The target, a cupin type-2 domain-containing protein from Acetobacteraceae: MSASRTLPPSARPFTRSAEAETTVITAVEGRPLPGPVRLRTLAVTPSMVFVETTFAPGVGSPPHSHADHDSIVYVVRGRMRVTIGGETWEAGPGDAFQHLPGVVHHMEALEETVTVEVKSPPVRTW

The starting antibody Fv, with its heavy and light variable domains: VH: EVQLQQSGAELVRPGASVKLSCTASGFTITDFLMHWVKQRPEQGLEWIGRIYPRSGRTRYAPKFQDKATITADTSSNTAYLQLSSLTSEDTAVYYCTRPTDNSPTTSGYWGQGTTLTVSS VL: DIQMTQTTSSLSASLGDRVTISCRASQDILGVLNWYQQKPDGTVKLLIYYADELESGVPSRFSGSGSGTDYSLTISNLEQEDIATYFCQQTLAENWTFGGGTKVEIK

The predicted pose of the binder on its target:
């Protein structure tokens, strides 16, 4: 676990949506994204980080993997094609999926899609 | 310097079990997936499986599901491959591997290999 | 399982030649493909990951290309030290699989 990519915990236990900073990210795990993605860090604890991500149609993440954390993704709205460990699903609102260490995953938004994601431990992958 | 030091050659009888070791230096195995690969001259390279030592979670190739058991001892920084019910098909060189820092789905570092001979 | 096929099991080439080794996957692997070099003494080295990314410390005469099901490794200027067997590997699926290998010899 690299100390340089661990996110510092949030200063307060509550985050107002209007106060969460939006970051435009262009890479994940060192791999370029096919288009810019909006990411908002909603909360960080000593053990996990919670982010919201907005994808335009056709945007997502290239195939990639990670070794230092688990994550769980939940689709808030939209529709996304997800490939995990070589298997593919179409995810819509209310669906969830997981990215475990060493498993290649790939996502492509089929329409504007918003997801939330928890990573544990709280690492910055962007 | 990252190094993977594997245990020495083994000569075993059919039906026995063997446990091969892979001791890491230059990194802590809890930070990386540890993989095992089998090589026979005519069969090439075969991925056996992996362990994530931080959680103990394993994954195996289907053909090794009932043959291999991968474990790790984080206190000794060592991964293990146990092979059971040995047959002549298990005669091979076995490698432990670790990914590069930049891509977890690689075998970037390789141990020197352990030769296992199963003789009747 | 995703099957990886290297139809050429061995090839001979002269020093300085451009050598291309092919690898085919049984289904789209989205560019999640590695290339390895195994020297005659058994030493294995990662050359290429993600189909075309050169691993640190690997000579620039090595390059990878391809997409979908068809991939290749190219050695632009064959040297004596490149005598080895080359394996492709997909890691898109959790069950990692290797090609059968291509042995490169100097004629």
């Amino acid at each position: 676990m690299s100390a340089s990519r661990t996110l510092p915990p949030s200063a307060r236990p509550f985050t107002r949506s209007a106060e969460a900073e939006t970051t435009v990210i262009t890479a994940v795990e060192g791999r370029p994204l096919p288009g810019p993605v909006r990411l908002r860090t909603l909360a960080v604890t000593p053990s996990m980080v919670f982010v919201e991500t907005t994808f335009a149609p056709g945007v997502g993440s290239p195939p990639h993997s990670h070794a230092d954390h688990d994550s769980i993704v939940y689709v808030v709205r939209g529709r996304m094609r997800v490939t995990i460990g070589g298997e593919t699903w179409e995810a819509g609102p209310g669906d969830a999926f997981q990215h475990l260490p060493g498993v290649v995953h790939h996502m492509e938004a089929l329409e504007e899609t918003v997801t939330v994601e928890v990573k544990s431990p709280p690492v910055r992958t962007w | 310097e990252v190094q993977l030091q594997q245990s020495g050659a083994e000569l075993v009888r059919p039906g026995a079990s063997v446990k091969l070791s892979c001791t890491a230096s230059g990194f802590t195995i809890t930070d990386f997936l540890m993989h095992w690969v089998k090589q026979r001259p005519e069969q090439g390279l075969e991925w056996i499986g992996r362990i994530y030592p931080r959680s103990g979670r394993t994954r195996y190739a289907p053909k090794f599901q009932d043959k291999a058991t991968i474990t790790a001892d984080t206190s000794s920084n060592t991964a293990y491959l146990q092979l059971s019910s040995l047959t002549s098909e298990d005669t091979a060189v076995y490698y432990c591997t670790r990914p590069t820092d930049n891509s977890p789905t690689t075998s970037g570092y390789w141990g020197q290999g352990t030769t296992l001979t199963v003789s009747s | 399982d995703i099957q990886m096929t290297q139809t050429t099991s061995s090839l001979s080439a002269s020093l300085g030649d451009r050598v291309t080794i092919s690898c085919r996957a049984s289904q789209d692997i989205l560019g999640v493909l590695n290339w390895y070099q195994q020297k005659p003494d058994g030493t294995v080295k990662l050359l290429i990951y993600y189909a075309d990314e050169l691993e640190s410390g690997v000579p620039s005469r090595f390059s990878g290309s391809g997409s979908g099901t068809d991939y290749s490794l190219t050695i632009s200027n064959l040297e004596q030290e490149d005598i080895a067997t080359y394996f492709c590997q997909q890691t898109l699926a959790e069950n990692w699989t290797f090609g059968g290998g291509t042995k490169v010899e100097i004629k």

The site consisted mainly of target loops around Arg31, Pro63 to Ala67, Gly86 and Pro101 to Val103, along with the strand residues Val104 and His106. Antibody residues are labelled heavy or light and numbered sequentially along each chain; all other residues are the target's. Every structure and outcome here was predicted by a model, and none was tested experimentally. Each variant was built on and compared with the reference, the best design up to that point.

The first variant had lysine in place of heavy Arg57, which grazed Leu100, and phenylalanine in place of light Leu30, which lay against Pro63 and His106. It ranked worse and was dropped. The lysine found no steady partner, and the phenylalanine kept His106 but lost Pro63, perhaps because a rigid ring fitted less well between them.

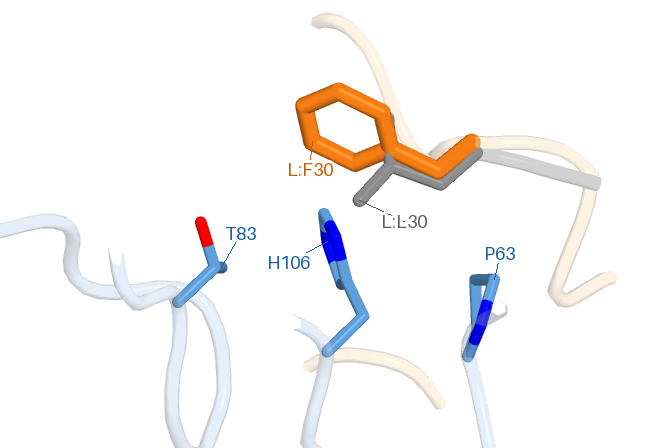
Phenylalanine in place of light Leu30, near Pro63, Thr83 and His106, with the old side chain gray, the new one orange and target residues blue. The close-ups each come from a single predicted structure, whose polar contacts are dashed; the description keeps to bonds found in a majority of the models.

Next came phenylalanine in place of heavy Arg50, which brushed Pro101 and Val103, and tyrosine in place of light Leu92, which touched Gly86 and Val104 and shared a backbone hydrogen bond with Gly86. The pair ranked better and became the reference. The tyrosine gave up Val104 and the backbone bond, but lay against Gly86 and His106 and hydrogen-bonded to the histidine. The phenylalanine made no steady contact, although heavy Leu33 now reached Gly102, and heavy Arg57 settled against Leu100 and bonded to the Pro101 backbone. Either adjustment could explain the gain.

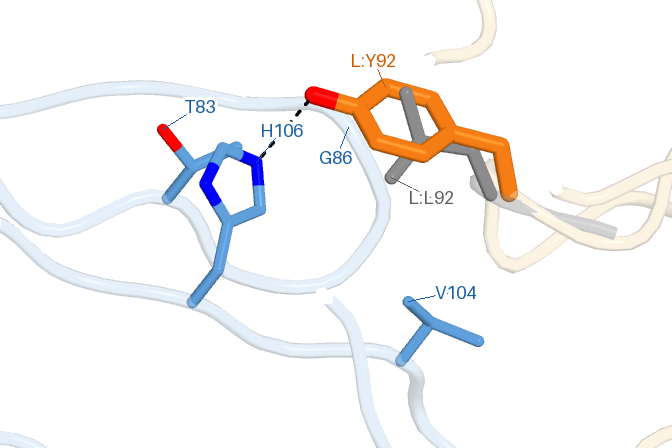
Tyrosine in place of light Leu92, with Thr83, Gly86, Val104 and His106.

Arginine in place of heavy Leu33, the neighbor of Gly102, was combined with phenylalanine in place of light Tyr92, the partner of Gly86 and His106. This was predicted to impair binding greatly, and the reference stayed. Lacking a hydroxyl, the ring lost His106 and sat against Thr83 and Gly86, regaining the backbone bond. Heavy Arg33 kept Gly102 and bonded to the Pro101 backbone, while heavy Arg57 lost its hold on Leu100 and Pro101, suggesting that the arginines competed.

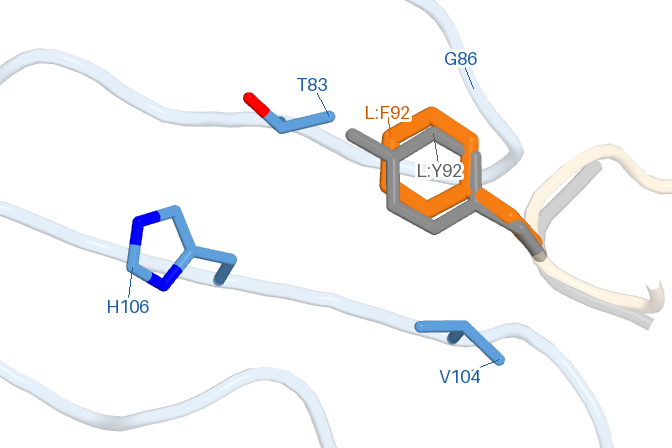
Phenylalanine in place of light Tyr92, with Thr83, Gly86, Val104 and His106.

Another variant put glycine in place of heavy Leu33, beside Gly102, and methionine in place of light Leu30, against Pro63 and His106. It ranked better, and both changes were kept. Methionine held the same partners, possibly fitting them more easily with its unbranched chain. Glycine made no steady contact, but may have left room for heavy Tyr52, which now touched Gly102.

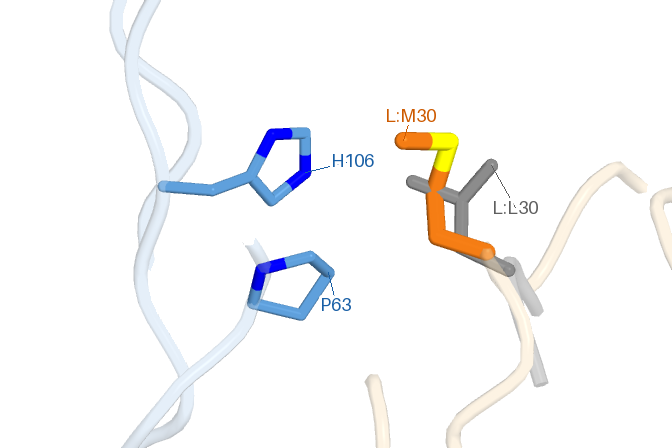
Methionine in place of light Leu30, with Pro63 and His106.

Serine in place of light Tyr50, which rested against Arg31, came with threonine in place of light Tyr92, which engaged Gly86 and His106. The result ranked far worse and was discarded. The antibody could no longer be placed with confidence. Short hydroxyl side chains probably could not supply the reach and surface of the rings.

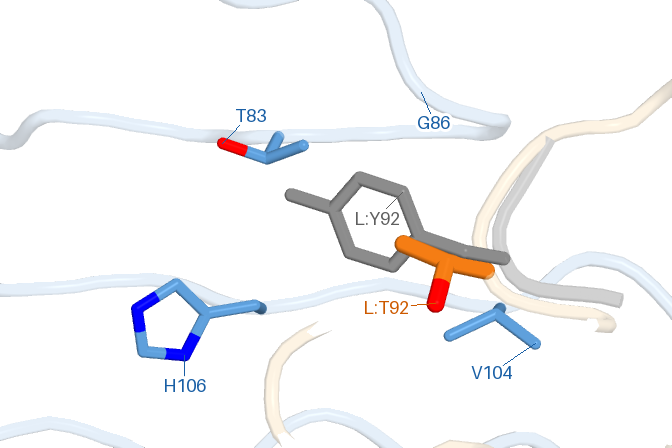
Threonine in place of light Tyr92, with Thr83, Gly86, Val104 and His106.

In the third heavy-chain loop, aspartate went in place of heavy Ser103 and alanine in place of heavy Thr106, neither of which had a steady target contact. Predicted binding improved, making this the reference. The aspartate only skimmed Arg31 and Ser65, and the alanine had no lasting contact. However, light Tyr50 now met Pro63 and bonded to its backbone, and light Glu53 formed a salt bridge with Arg31. These indirect gains apparently outweighed the contacts lost by heavy Thr105 with Val104 and light Glu94 with Val103.

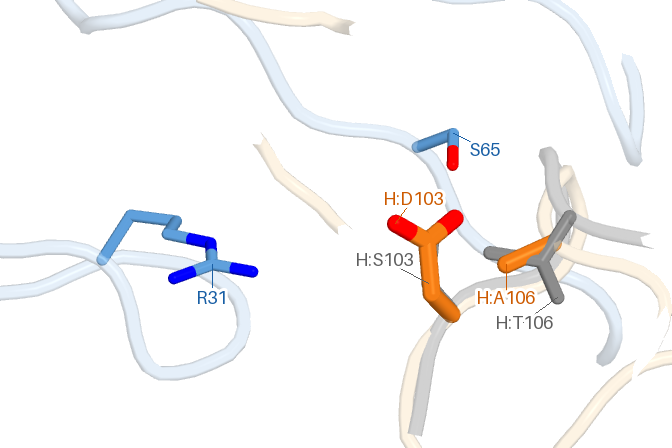
Aspartate in place of heavy Ser103 and alanine in place of heavy Thr106, near Arg31 and Ser65.

The same loop then received tryptophan in place of heavy Asp103, loosely near Arg31 and Ser65, and valine in place of heavy Thr105, which grazed Ser65, Gly102 and Val104. This variant ranked better and was carried forward. Tryptophan lay along His64 and Ser65, valine fitted against Gly102 and Val104, and light Glu94 recovered Val103. A broad ring and a methyl replacing a hydroxyl likely buried more surface, though their shares could not be separated.

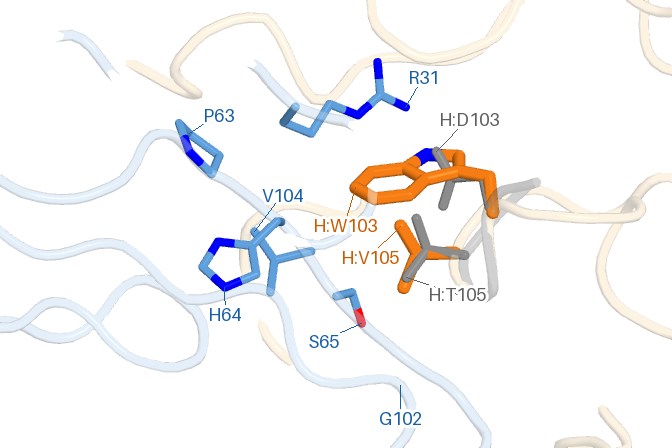
Tryptophan in place of heavy Asp103 and valine in place of heavy Thr105, with Arg31, Pro63, His64, Ser65, Gly102 and Val104.

Phenylalanine in place of heavy Arg57, which held Leu100 and the Pro101 backbone, was paired with arginine in place of light Glu94, which touched Val103 and bonded backbone to backbone with Gly85. The pair ranked worse and was set aside. The ring kept Leu100 but could not donate a hydrogen bond to Pro101. Light Arg94 retained only the Gly85 bond, and heavy Tyr52 traded its contact and hydrogen bond with Gly102 for a bond to the Ala67 backbone. A looser grip on Pro101 to Val103 was the likely cost.

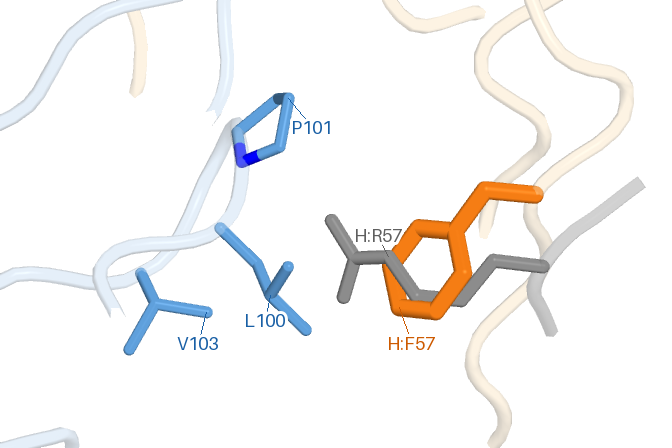
Phenylalanine in place of heavy Arg57, with Leu100, Pro101 and Val103.

Phenylalanine in place of heavy Arg57, the partner of Leu100 and Pro101, was also tried with isoleucine in place of light Val32, which touched Pro63 and Val104. Predicted binding was impaired, so neither change was kept. Isoleucine preserved the valine's contacts, but the Pro101 bond again vanished, heavy Tyr52 left Gly102 and light Glu94 left Val103. The repeated pattern implicated the loss of the arginine, although that change was never made alone.

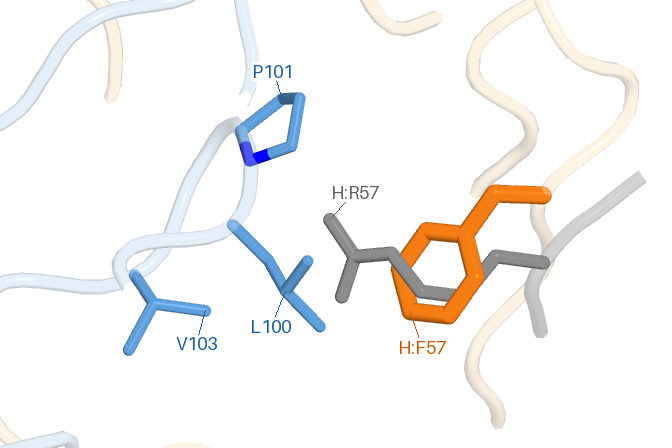
Phenylalanine in place of heavy Arg57 in this pairing, with Leu100, Pro101 and Val103.

The following variant had serine in place of heavy Asp31, marginally in contact with Ala67, and aspartate in place of light Glu94, which met Gly85 and Val103. It ranked about the same, leaving the reference unchanged. Serine made no steady contact, while the shorter acid lay against Gly85 instead of Val103 and kept the backbone bond, which needs no particular side chain. Heavy Tyr52 lost its bond to Gly102 without evident net cost.

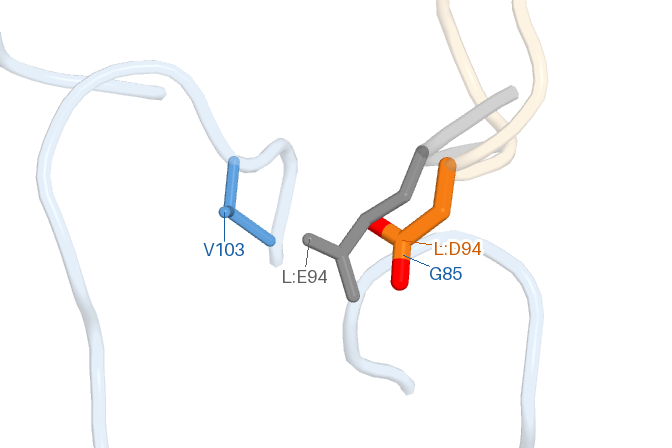
Aspartate in place of light Glu94, with Gly85 and Val103.

Arginine in place of light Tyr92, against Gly86 and His106, accompanied glutamine in place of light Ala93, which brushed Gly85 and Gly86. These changes were predicted to impair binding severely and were rejected. No reliable binding arrangement emerged. A flexible, charged chain may have been a poor substitute for the ring, and glutamine may have crowded the glycine turn.

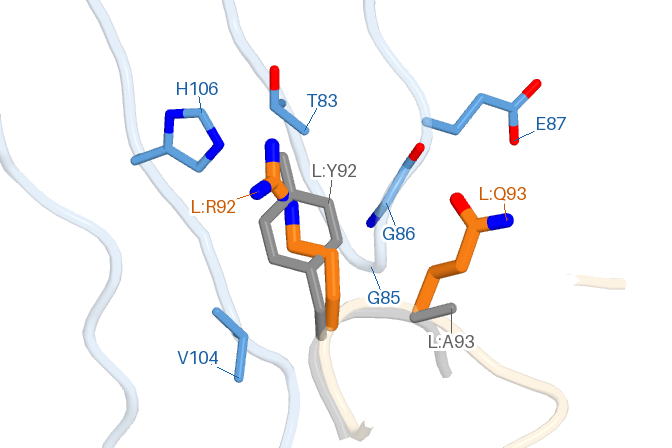
Arginine in place of light Tyr92 and glutamine in place of light Ala93, laid onto the earlier design's pose, with Thr83, Gly85, Gly86, Glu87, Val104 and His106.

Leucine was tried in place of heavy Tyr52, which covered Pro101 and Gly102 and bonded to the Gly102 backbone, with aspartate in place of light Glu53, the salt-bridge partner of Arg31. The variant ranked worse and was not retained. The salt bridge survived, but leucine reached only Pro101. Heavy Arg57 left Leu100 and Pro101 for a salt bridge with Asp70, and heavy Arg59 bonded to the Gly102 backbone. These new polar links seemingly did not repay the lost fit.

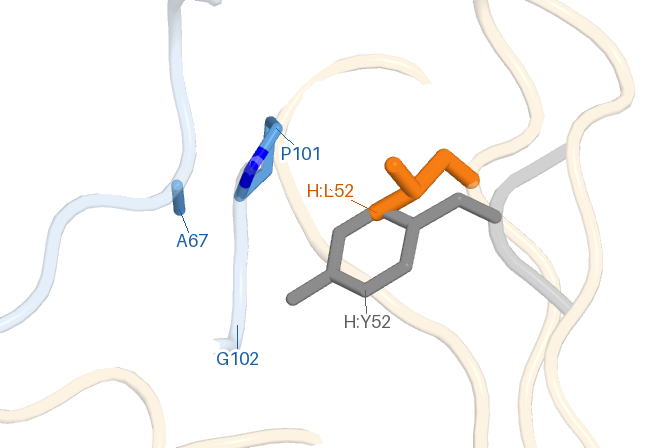
Leucine in place of heavy Tyr52, with Ala67, Pro101 and Gly102.

Then came leucine in place of heavy Ser107, which had no steady target contact, and arginine in place of light Met30, against Pro63 and His106. The ranking was far worse, and the reference held. Leucine found no partner. Arginine touched Pro63 and hydrogen-bonded to His106, but the antibody shifted, parting light Tyr50 from Pro63 and light Glu94 from Val103. Either the new charge or a disturbed heavy-chain loop could have been responsible.

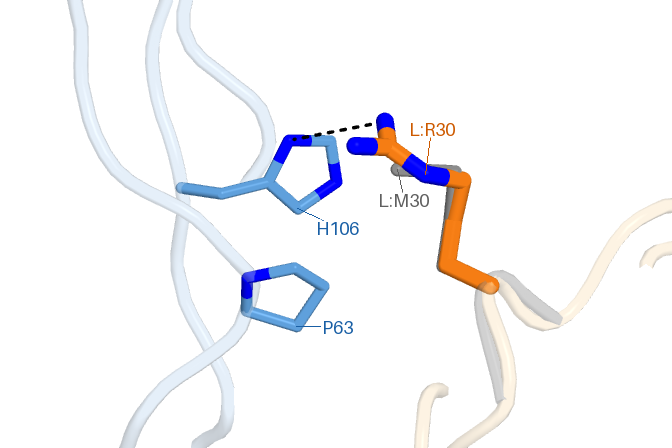
Arginine in place of light Met30, with Pro63 and His106.

Threonine in place of heavy Val105, against Gly102 and Val104, and leucine in place of light Met30, against Pro63 and His106, restored two starting residues. Together they ranked worse and were dropped. Leucine kept both partners, whereas threonine lost Val104, and light Glu94 moved from Val103 to Gly85. The hydroxyl probably suited nonpolar Val104 less well than a methyl, though the leucine may also have contributed.

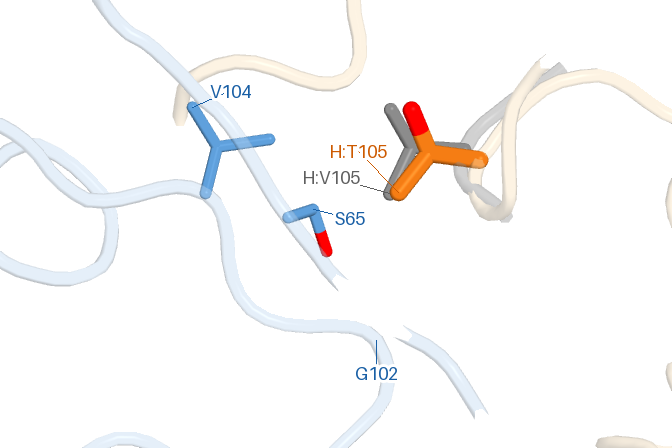
Threonine in place of heavy Val105, with Ser65, Gly102 and Val104.

Phenylalanine in place of heavy Tyr52, over Pro101 and Gly102, was joined by tryptophan in place of light Tyr50, against Arg31 and Pro63. This was predicted to impair binding, and the reference remained. Both rings kept their neighbors, but the tyrosines' hydrogen bonds to the Gly102 and Pro63 backbones disappeared, and light Val32 lost Pro63. Aromatic surface alone appeared insufficient, and the larger tryptophan may have displaced the valine.

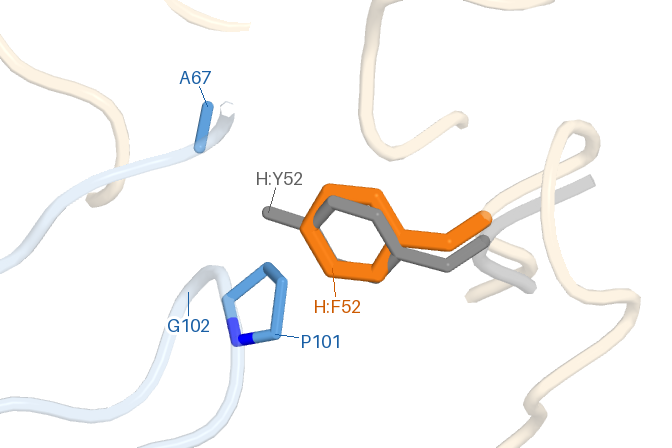
Phenylalanine in place of heavy Tyr52, with Ala67, Pro101 and Gly102.

The best design overall was the variant that introduced heavy Trp103 and Val105, while carrying heavy Gly33, Phe50 and Ala106 and light Met30 and Tyr92. It ranked far better than the start, with a confidently predicted interface.

Its sequence: VH: EVQLQQSGAELVRPGASVKLSCTASGFTITDFGMHWVKQRPEQGLEWIGFIYPRSGRTRYAPKFQDKATITADTSSNTAYLQLSSLTSEDTAVYYCTRPTDNWPVASGYWGQGTTLTVSS VL: DIQMTQTTSSLSASLGDRVTISCRASQDIMGVLNWYQQKPDGTVKLLIYYADELESGVPSRFSGSGSGTDYSLTISNLEQEDIATYFCQQTYAENWTFGGGTKVEIK

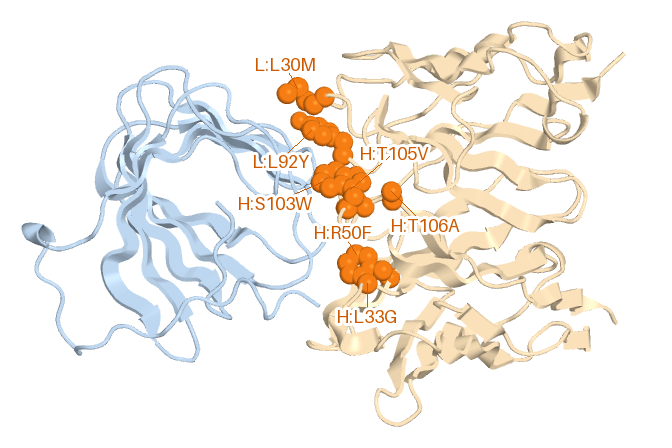
The whole final complex, with the target pale blue, the antibody pale orange and side chains that differ from the start as orange spheres.

For this target, the predictions favored tyrosines that combined ring contact with a hydrogen bond: light Tyr92 at Gly86 and His106, light Tyr50 at Arg31 and Pro63, and heavy Tyr52 at Pro101 and Gly102. They also favored heavy Arg57 at Leu100 and the Pro101 backbone, and an acid at light 53 facing Arg31. The remaining core was nonpolar, with heavy Trp103 and Pro104 along His64 to Ala67, heavy Val105 and light Val32 at Val104, and flexible light Met30 between Pro63 and His106. Heavy 31 and light 94 tolerated modest changes, and glycine was accommodated at heavy 33.

Because changes came in pairs, the cautions apply to combinations. The predictions disfavored variants that replaced those tyrosines or heavy Arg57, returned a hydroxyl to heavy 105, or put arginine at heavy 33, light 30 or light 92, even where a new hydrogen bond formed.